Designing a minibinder against a Streptomyces LamG domain

The surface we are covering belongs to a LamG domain-containing protein from Streptomyces. It consists of exposed strands and neighbouring loops, with aromatic and aliphatic side chains set among charged ones. Our binder has 88 residues. Structures are computed rather than measured, and every verdict on binding rests on a prediction of the interface.

The target sequence: MAYTLATWVRLDGTPAAWTRIFDIGTGVTAHMFLTPVADSGKLRSAVTAGGGGAEQRIEAAPLPTGQWVHVAVAYGTGTAVLYDGGREVGRDTAVTVEPVHFGNHLRAGYLGRSRYPDPYLKAAFDDFRVYGRTLSGNEVATLPRN

The starting binder: EFVFTNRFAIESDEGVGFFPNLDDLFKSDNLKEALKKVYKKTKKELKKIAKEVKKKGGKVKLKLEQTATRKDGDKITTVTFSESITIN

Here is the predicted structure of the unmutated complex.
């Protein structure tokens, strides 16, 4: 199964560690999330079917605060790709977790809230999109302009 | 091919959003009815979240618009629901 998740986000102040841009799945055992600040201080995309110890991760440079930025994560065919401003900033080609591990296809999710008892993200969101396929890098690059 | 767009703007001290399970949009014979159910559930949960933000002393202004577009060969079906919601 293949999905692309994309949204505009404006971080209102310095985010606390482990806050979420999105967190989708079935509890904390099987979920995928994007955090603006992981324990490393970096932007992190993670997917797991075995809780925190089995996360498959992508890290990239932190997002700026106080301004609208576009982020996307494309999943499919053993690959996850993380985008910032329509530009690829990270990739994992050894992804073994699939959305089917979350129960049905794409489960309910939160923007700005973690499935763990982490702080809420102080942010604004706009134009959250779900594509039922893996968008190409060229397609993702067009999203911030529309 | 399936595209779901969920547009909302939350102007609050905490940027919290929600979207429900979207499986019905992938599978439904009637995309309009499926999106209507998704829209009602999204609105219900966003109002709940807005009340939680207000309870903590935050302010919330919600705009909710949902669009689902499904392409089956050459046929493209697009459905949109929208509403502006203010929680004081």
């Amino acid at each position: 199964m293949a999905y692309t998740l994309a949204t505009w986000v404006r971080l209102d102040g310095t985010p606390a560690a482990w806050t979420r841009i999105f967190d989708i799945g079935t509890g904390v055992t099987a979920h995928m999330f994007l955090t603006p600040v992981a324990d490393s201080g970096k932007l992190r995309s993670a997917v797991t079917a075995g809780g925190g110890g089995a996360e498959q991760r992508i890290e990239a440079a932190p997002l700026p605060t106080g301004q609208w930025v576009h982020v996307a994560v494309a999943y499919g065919t053993g690959t996850a790709v993380l985008y910032d401003g329509g530009r690829e900033v990270g990739r994992d080609t050894a992804v073994t977790v699939e959305p089917v591990h979350f129960g049905n296809h794409l489960r309910a999710g939160y923007l700005g809230r973690s499935r763990y008892p982490d702080p809420y993200l102080k942010a604004a969101f706009d134009d959250f999109r779900v594509y039922g396929r893996t968008l190409s890098g060229n397609e993702v690059a067009t999203l911030p302009r529309n | 091919e399936f595209v779901f767009t969920n547009r909302f703007a939350i102007e609050s001290d905490e940027g919290v959003g929600f979207f429900p399970n979207l499986d019905d949009l992938f599978k439904s014979d009637n995309l309009k009815e499926a999106l209507k159910k998704v829209y009602k559930k999204t609105k219900k949960e966003l109002k709940k979240i807005a009340k939680e933000v207000k309870k903590k002393g935050g302010k919330v202004k919600l705009k909710l618009e949902q669009t689902a577009t499904r392409k089956d060969g050459d046929k493209i079906t697009t459905v949109t629901f929208s509403e502006s919601i203010t929680i004081n």

Edits always name binder residues, and each variant is built on and compared with the best design so far, the incumbent.

Introducing Gly15→Phe is predicted to leave affinity about where it is. The glycine makes backbone hydrogen bonds with target Leu121 and Ala123, while the ring rests against target Leu111 and Phe125 instead. That looks like an even trade, and the starting design stays.

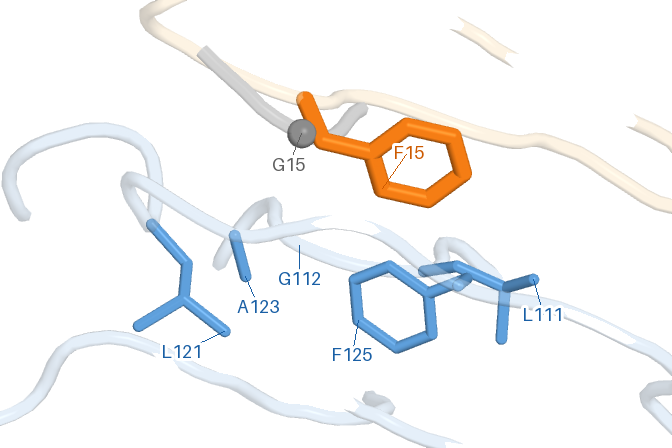
Gly15→Phe near target Leu111, Leu121, Ala123 and Phe125, with the old side chain gray, the new one orange and target residues blue. Each close-up shows one of several predicted models, with close polar atoms joined by dashes; the text follows the consensus of the predictions, so the two can differ.

Next come Thr5→Arg and Pro20→Leu, and the computed verdict is beneficial. Arg5 keeps the threonine's contact with target Arg129 and, despite their like charges, adds a salt bridge to target Asp127. Leu20 makes a backbone hydrogen bond with target Arg107, perhaps because leucine has the amide hydrogen proline lacks. Binder Ile10 also pairs with the backbone of target Phe125. We cannot divide the credit, and both edits enter the incumbent.

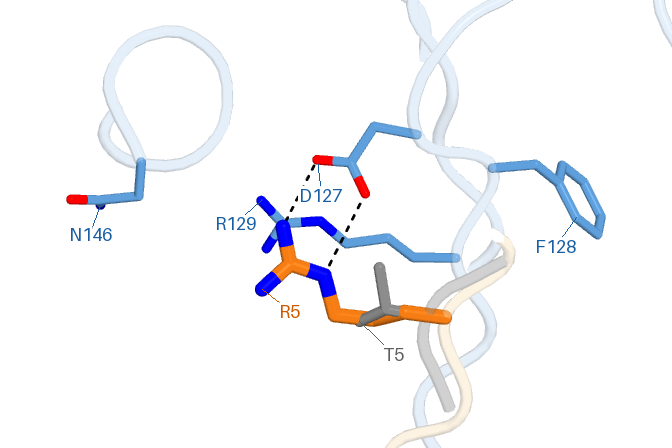
Thr5→Arg beside target Asp127, Phe128 and Arg129.

With Glu11→Gln and Asp13→Asn, the modelled grip is about the same. Position 11 exchanges a salt bridge with target Arg10 for a hydrogen bond to target Asp12, whose like charge it previously faced. Asn13 settles against target Lys122. Lost attraction and relieved repulsion may cancel, and neither edit is kept.

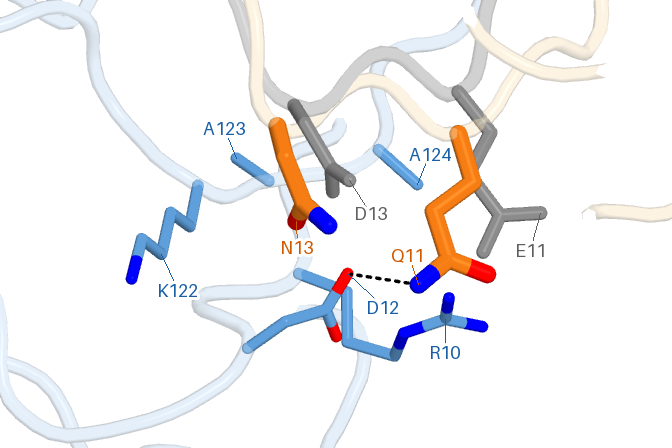
Glu11→Gln and Asp13→Asn near target Arg10, Asp12 and Lys122.

After Asn6→Gln, predicted affinity improves. The binder's backbone here already bonds to target Phe128 and now engages target Asp127 too, while binder Glu1 and Phe2 gain contact with target Arg133 and Gly132. The longer side chain may help indirectly, by seating the strand better. Gln6 joins the incumbent.

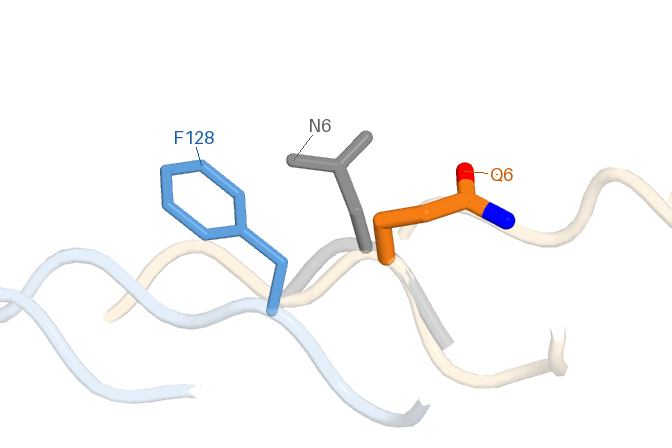
Asn6→Gln beside target Phe128.

Phe19→Tyr makes for a worse binder in the prediction. In the incumbent, Phe19 only grazes target Arg107. Tyrosine leans on it more fully, while binder Glu1 loses target Arg133. These contacts do not clearly explain the decline, and we keep phenylalanine.

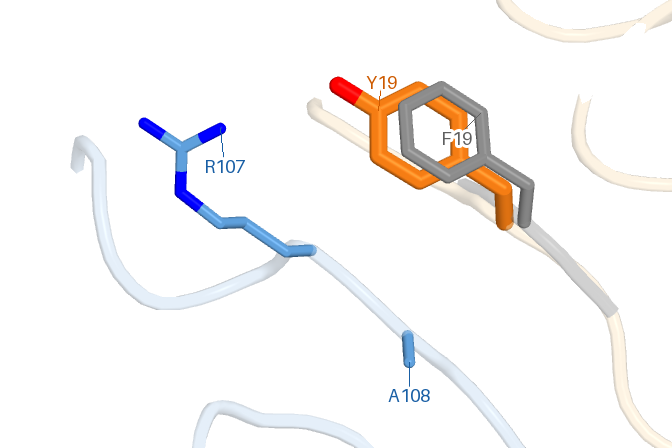
Phe19→Tyr near target Arg107 and Ala108.

Val3→Leu with Phe26→Lys is predicted to reduce affinity. Leucine keeps valine's contact with target Tyr131 and reaches target Arg129 too, but lysine gives up the ring's packing against target Met1 and Tyr3. That hydrophobic loss may outweigh the gain in this setting. The incumbent stands.

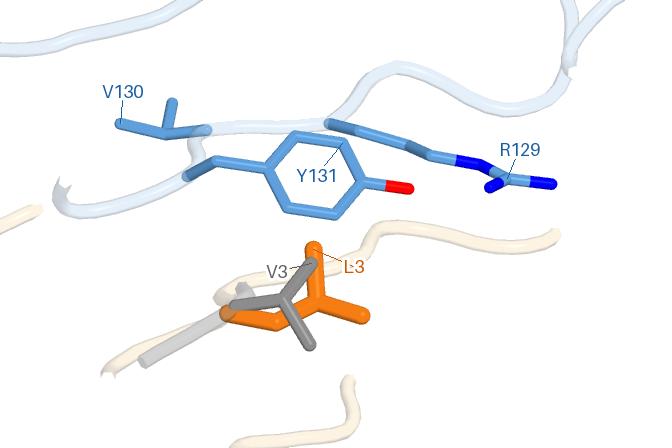
Val3→Leu beside target Arg129, Val130 and Tyr131.

Introducing Asp13→Leu and Gly15→Trp sharply lowers predicted affinity. Position 13 lets go of target Lys122, while tryptophan lies against that lysine and target Tyr120. The binder's backbone bonds from Ala9 to target Asp126 and from Ile10 to target Phe125 disappear. Phenylalanine was tolerated at 15, so bulk alone is an incomplete explanation. Both edits are dropped.

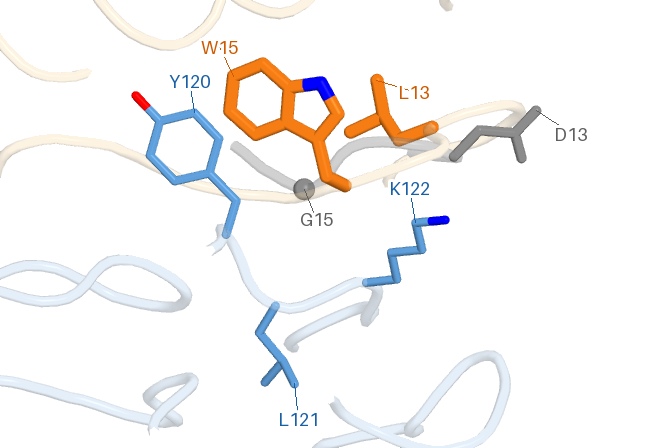
Gly15→Trp and Asp13→Leu near target Tyr120, Leu121 and Lys122, with the old binder laid onto the new pose.

For Gln6→Arg, Asp13→Tyr, Glu14→Ile and Phe18→Trp together, the computed verdict is severely detrimental. The variant cannot be placed reliably, so we know only the old contacts. Gln6 pairs with the target strand, Asp13 touches target Lys122, and Glu14 forms a salt bridge with target Arg113. Phe18 nestles among target Ile24, Gly109, Tyr110, Leu111 and Phe128, where tryptophan might be too large. No single edit can be blamed, and none is kept.

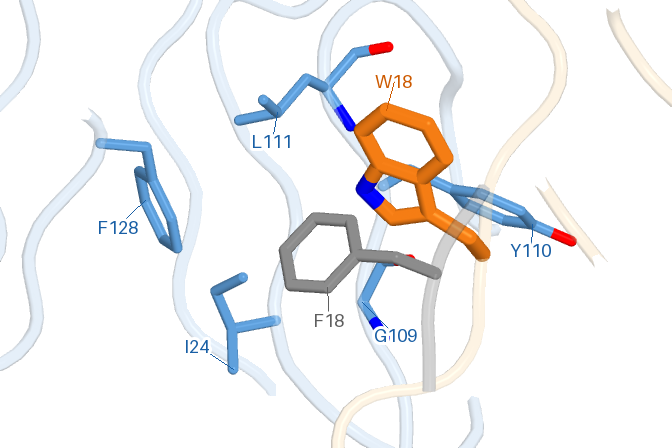
Phe18→Trp among target Ile24, Gly109, Tyr110, Leu111 and Phe128, with the variant laid onto the earlier pose.

With Leu22→Tyr, the binder is expected to grip less well. Leucine sits against target Tyr3, Leu106 and Val130. Tyrosine keeps Val130 and hydrogen bonds to the backbones of target Leu106 and Arg107, but the pose shifts, and binder Ala9 and Ile10 lose their backbone bonds. In this background, fitting the ring seems to disturb pairing elsewhere. Leucine stays.

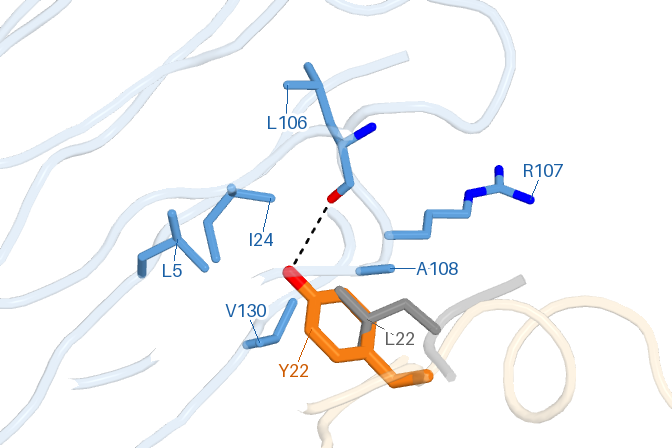
Leu22→Tyr near target Leu106, Arg107 and Val130, with the old binder laid onto the new pose.

After Ser12→Phe and Leu22→Val, predicted affinity is greatly reduced. Position 12 loses its backbone bond to target Ala123, and its ring finds no lasting partner. Valine holds target Leu106 but no longer reaches target Tyr3 or Val130, suggesting it is too short. Either loss could matter, and both edits are discarded.

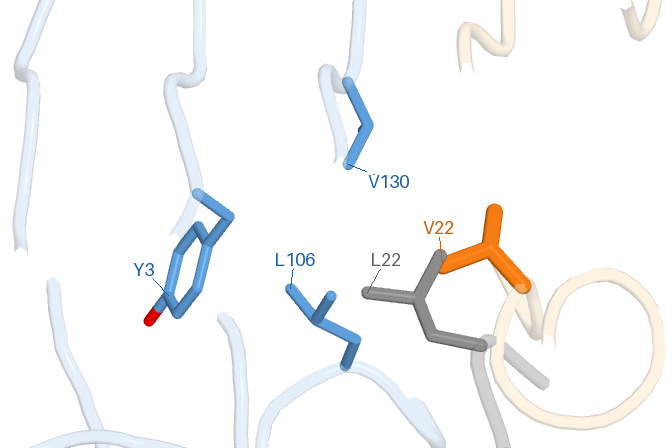
Leu22→Val beside target Tyr3, Leu106 and Val130.

Val3→Leu with Gln6→Ser makes for a much worse binder in the model. Leu3 still touches target Tyr131, and Ser6 retains the backbone bonds to target Asp127 and Phe128, so local contacts explain little. Farther away, binder Phe2 loses target Gly132, and the Ala9 and Ile10 bonds break again. We keep the incumbent.

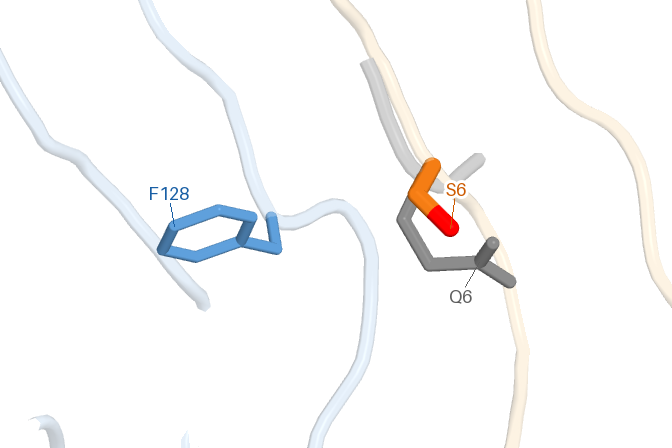
Gln6→Ser beside target Phe128.

Glu11→Phe with Glu14→Trp is predicted to weaken binding. The glutamates' salt bridges to target Arg10 and Arg113 both vanish. Phe11 merely brushes Arg10, and Trp14 preserves only the contact with target Tyr120. Rings seem poor substitutes for acids facing these arginines, and neither is carried forward.

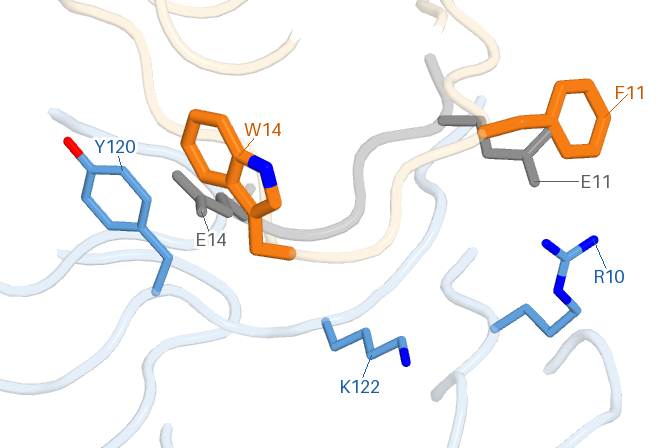
Glu11→Phe and Glu14→Trp near target Arg10, Tyr120 and Lys122, with the old binder laid onto the new pose.

Introducing Glu14→Arg and Phe19→Ser lowers predicted affinity. Arg14 abandons target Arg113 and Tyr120, plausibly because a positive charge now faces another. Ser19 touches target Tyr110 rather than skimming target Arg107. The charge reversal is a reasonable suspect, though not isolated, and the incumbent holds.

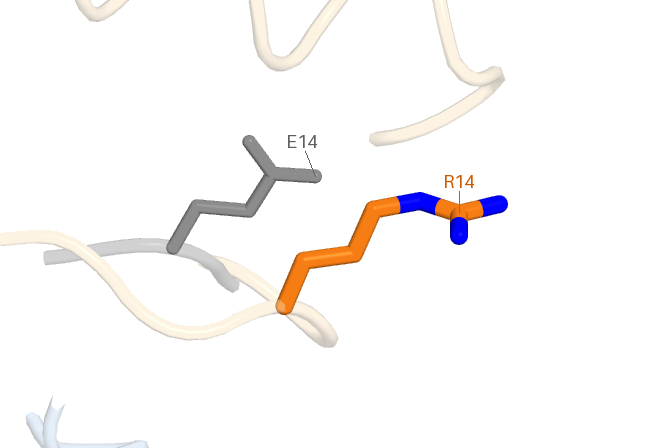
Glu14→Arg, with the old binder laid onto the new pose and no target residue near enough to draw.

Now take Val3→Leu, Asn21→Glu, Leu22→Tyr and Phe26→Lys, for which the computed verdict is beneficial. Asn21 has little contact with the target, whereas Glu21 lies along target Arg107, adding a salt bridge and a backbone bond. Tyr22 keeps leucine's partners, target Tyr3, Leu106 and Val130, and adds target Gly132. Leu3 reaches target Arg129, while Lys26 leaves the interface.

All but Asn21→Glu have appeared in losing variants. Perhaps Glu21 anchors the loop so that tyrosine fits, or removing Phe26 makes room beside target Tyr3. The credit belongs to the combination, which becomes the incumbent.

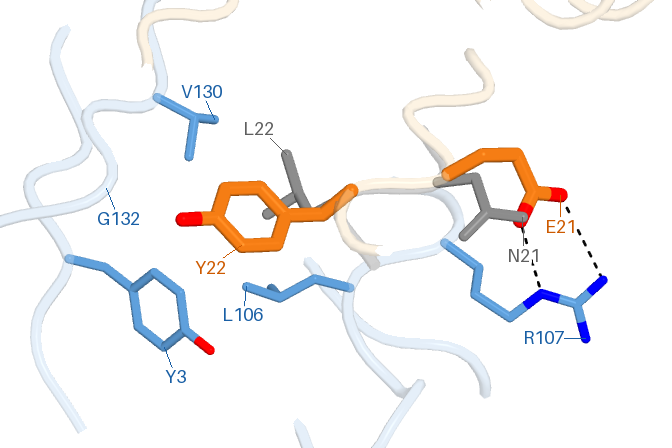
Leu22→Tyr and Asn21→Glu near target Tyr3, Leu106, Arg107, Val130 and Gly132.

With Arg5→Leu and Glu21→Asp, the modelled grip is worse. Leu5 loses the salt bridge to target Asp127 and the contact with target Arg129. Asp21 retains the salt bridge and backbone bond to target Arg107 but no longer lies along it. Both charge and reach may matter, and neither edit is kept.

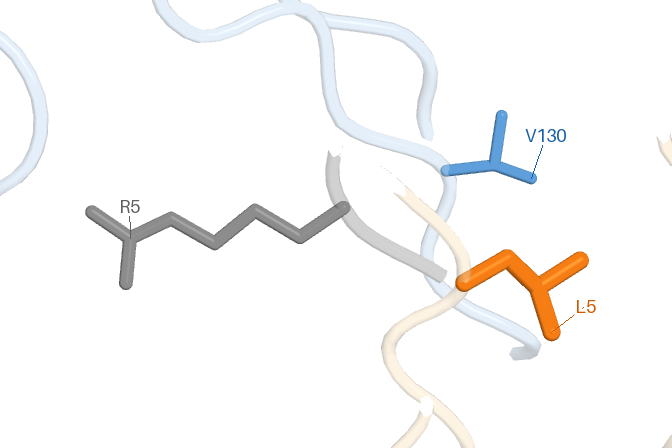
Arg5→Leu near target Val130, with the old binder laid onto the new pose.

After Tyr22→Thr, predicted affinity is reduced. Threonine gives up target Leu106, Val130 and Gly132, and only grazes target Tyr3, Gly103 and Asn104. Like valine, it appears too small to span this patch, so tyrosine stays.

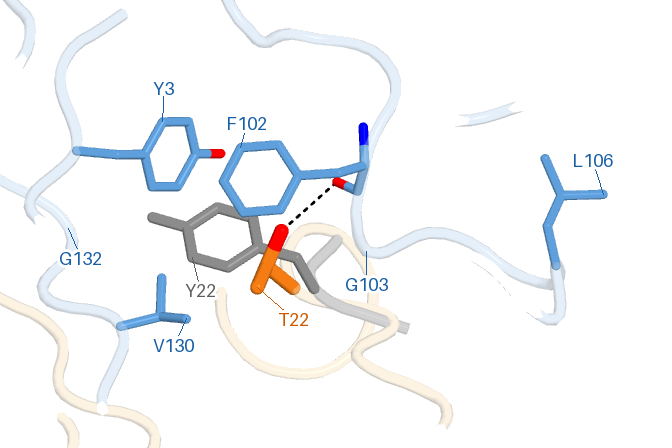
Tyr22→Thr near target Tyr3, Gly103, Leu106, Val130 and Gly132.

The best design overall therefore carries Val3→Leu, Thr5→Arg, Asn6→Gln, Pro20→Leu, Asn21→Glu, Leu22→Tyr and Phe26→Lys. It is predicted to bind far better than the start, with a confidently modelled interface.

Its sequence: EFLFRQRFAIESDEGVGFFLEYDDLKKSDNLKEALKKVYKKTKKELKKIAKEVKKKGGKVKLKLEQTATRKDGDKITTVTFSESITIN

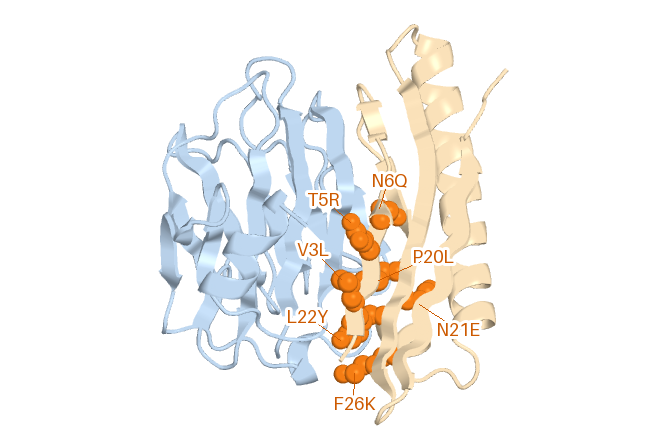
The final complex, with the target pale blue, the binder pale orange and side chains that differ from the start as orange spheres.

So what does this target want? The predictions favor extended backbone pairing, from binder positions 2 to 10 along target Phe125 to Gly132, and from positions 16 to 22 along target Leu106 to Leu111. They favor glutamine at binder position 6 and a residue able to donate a backbone hydrogen bond at 20. Hydrophobic contact comes from binder Phe4 against target Val130, Phe18 among target Ile24, Leu111 and Phe128, and a large side chain at 22, leucine or, with suitable accompanying edits, tyrosine.

Around these, the predictions favor complementary charges, with binder Arg5 facing target Asp127, Glu14 facing target Arg113, and Glu21 facing target Arg107, although none was tested alone. They disfavor small residues at 22, tyrosine at 19, removing the acid at 14, and loading positions 11 to 15 with several bulky hydrophobic groups, whose new contacts tend to come at the expense of backbone pairing.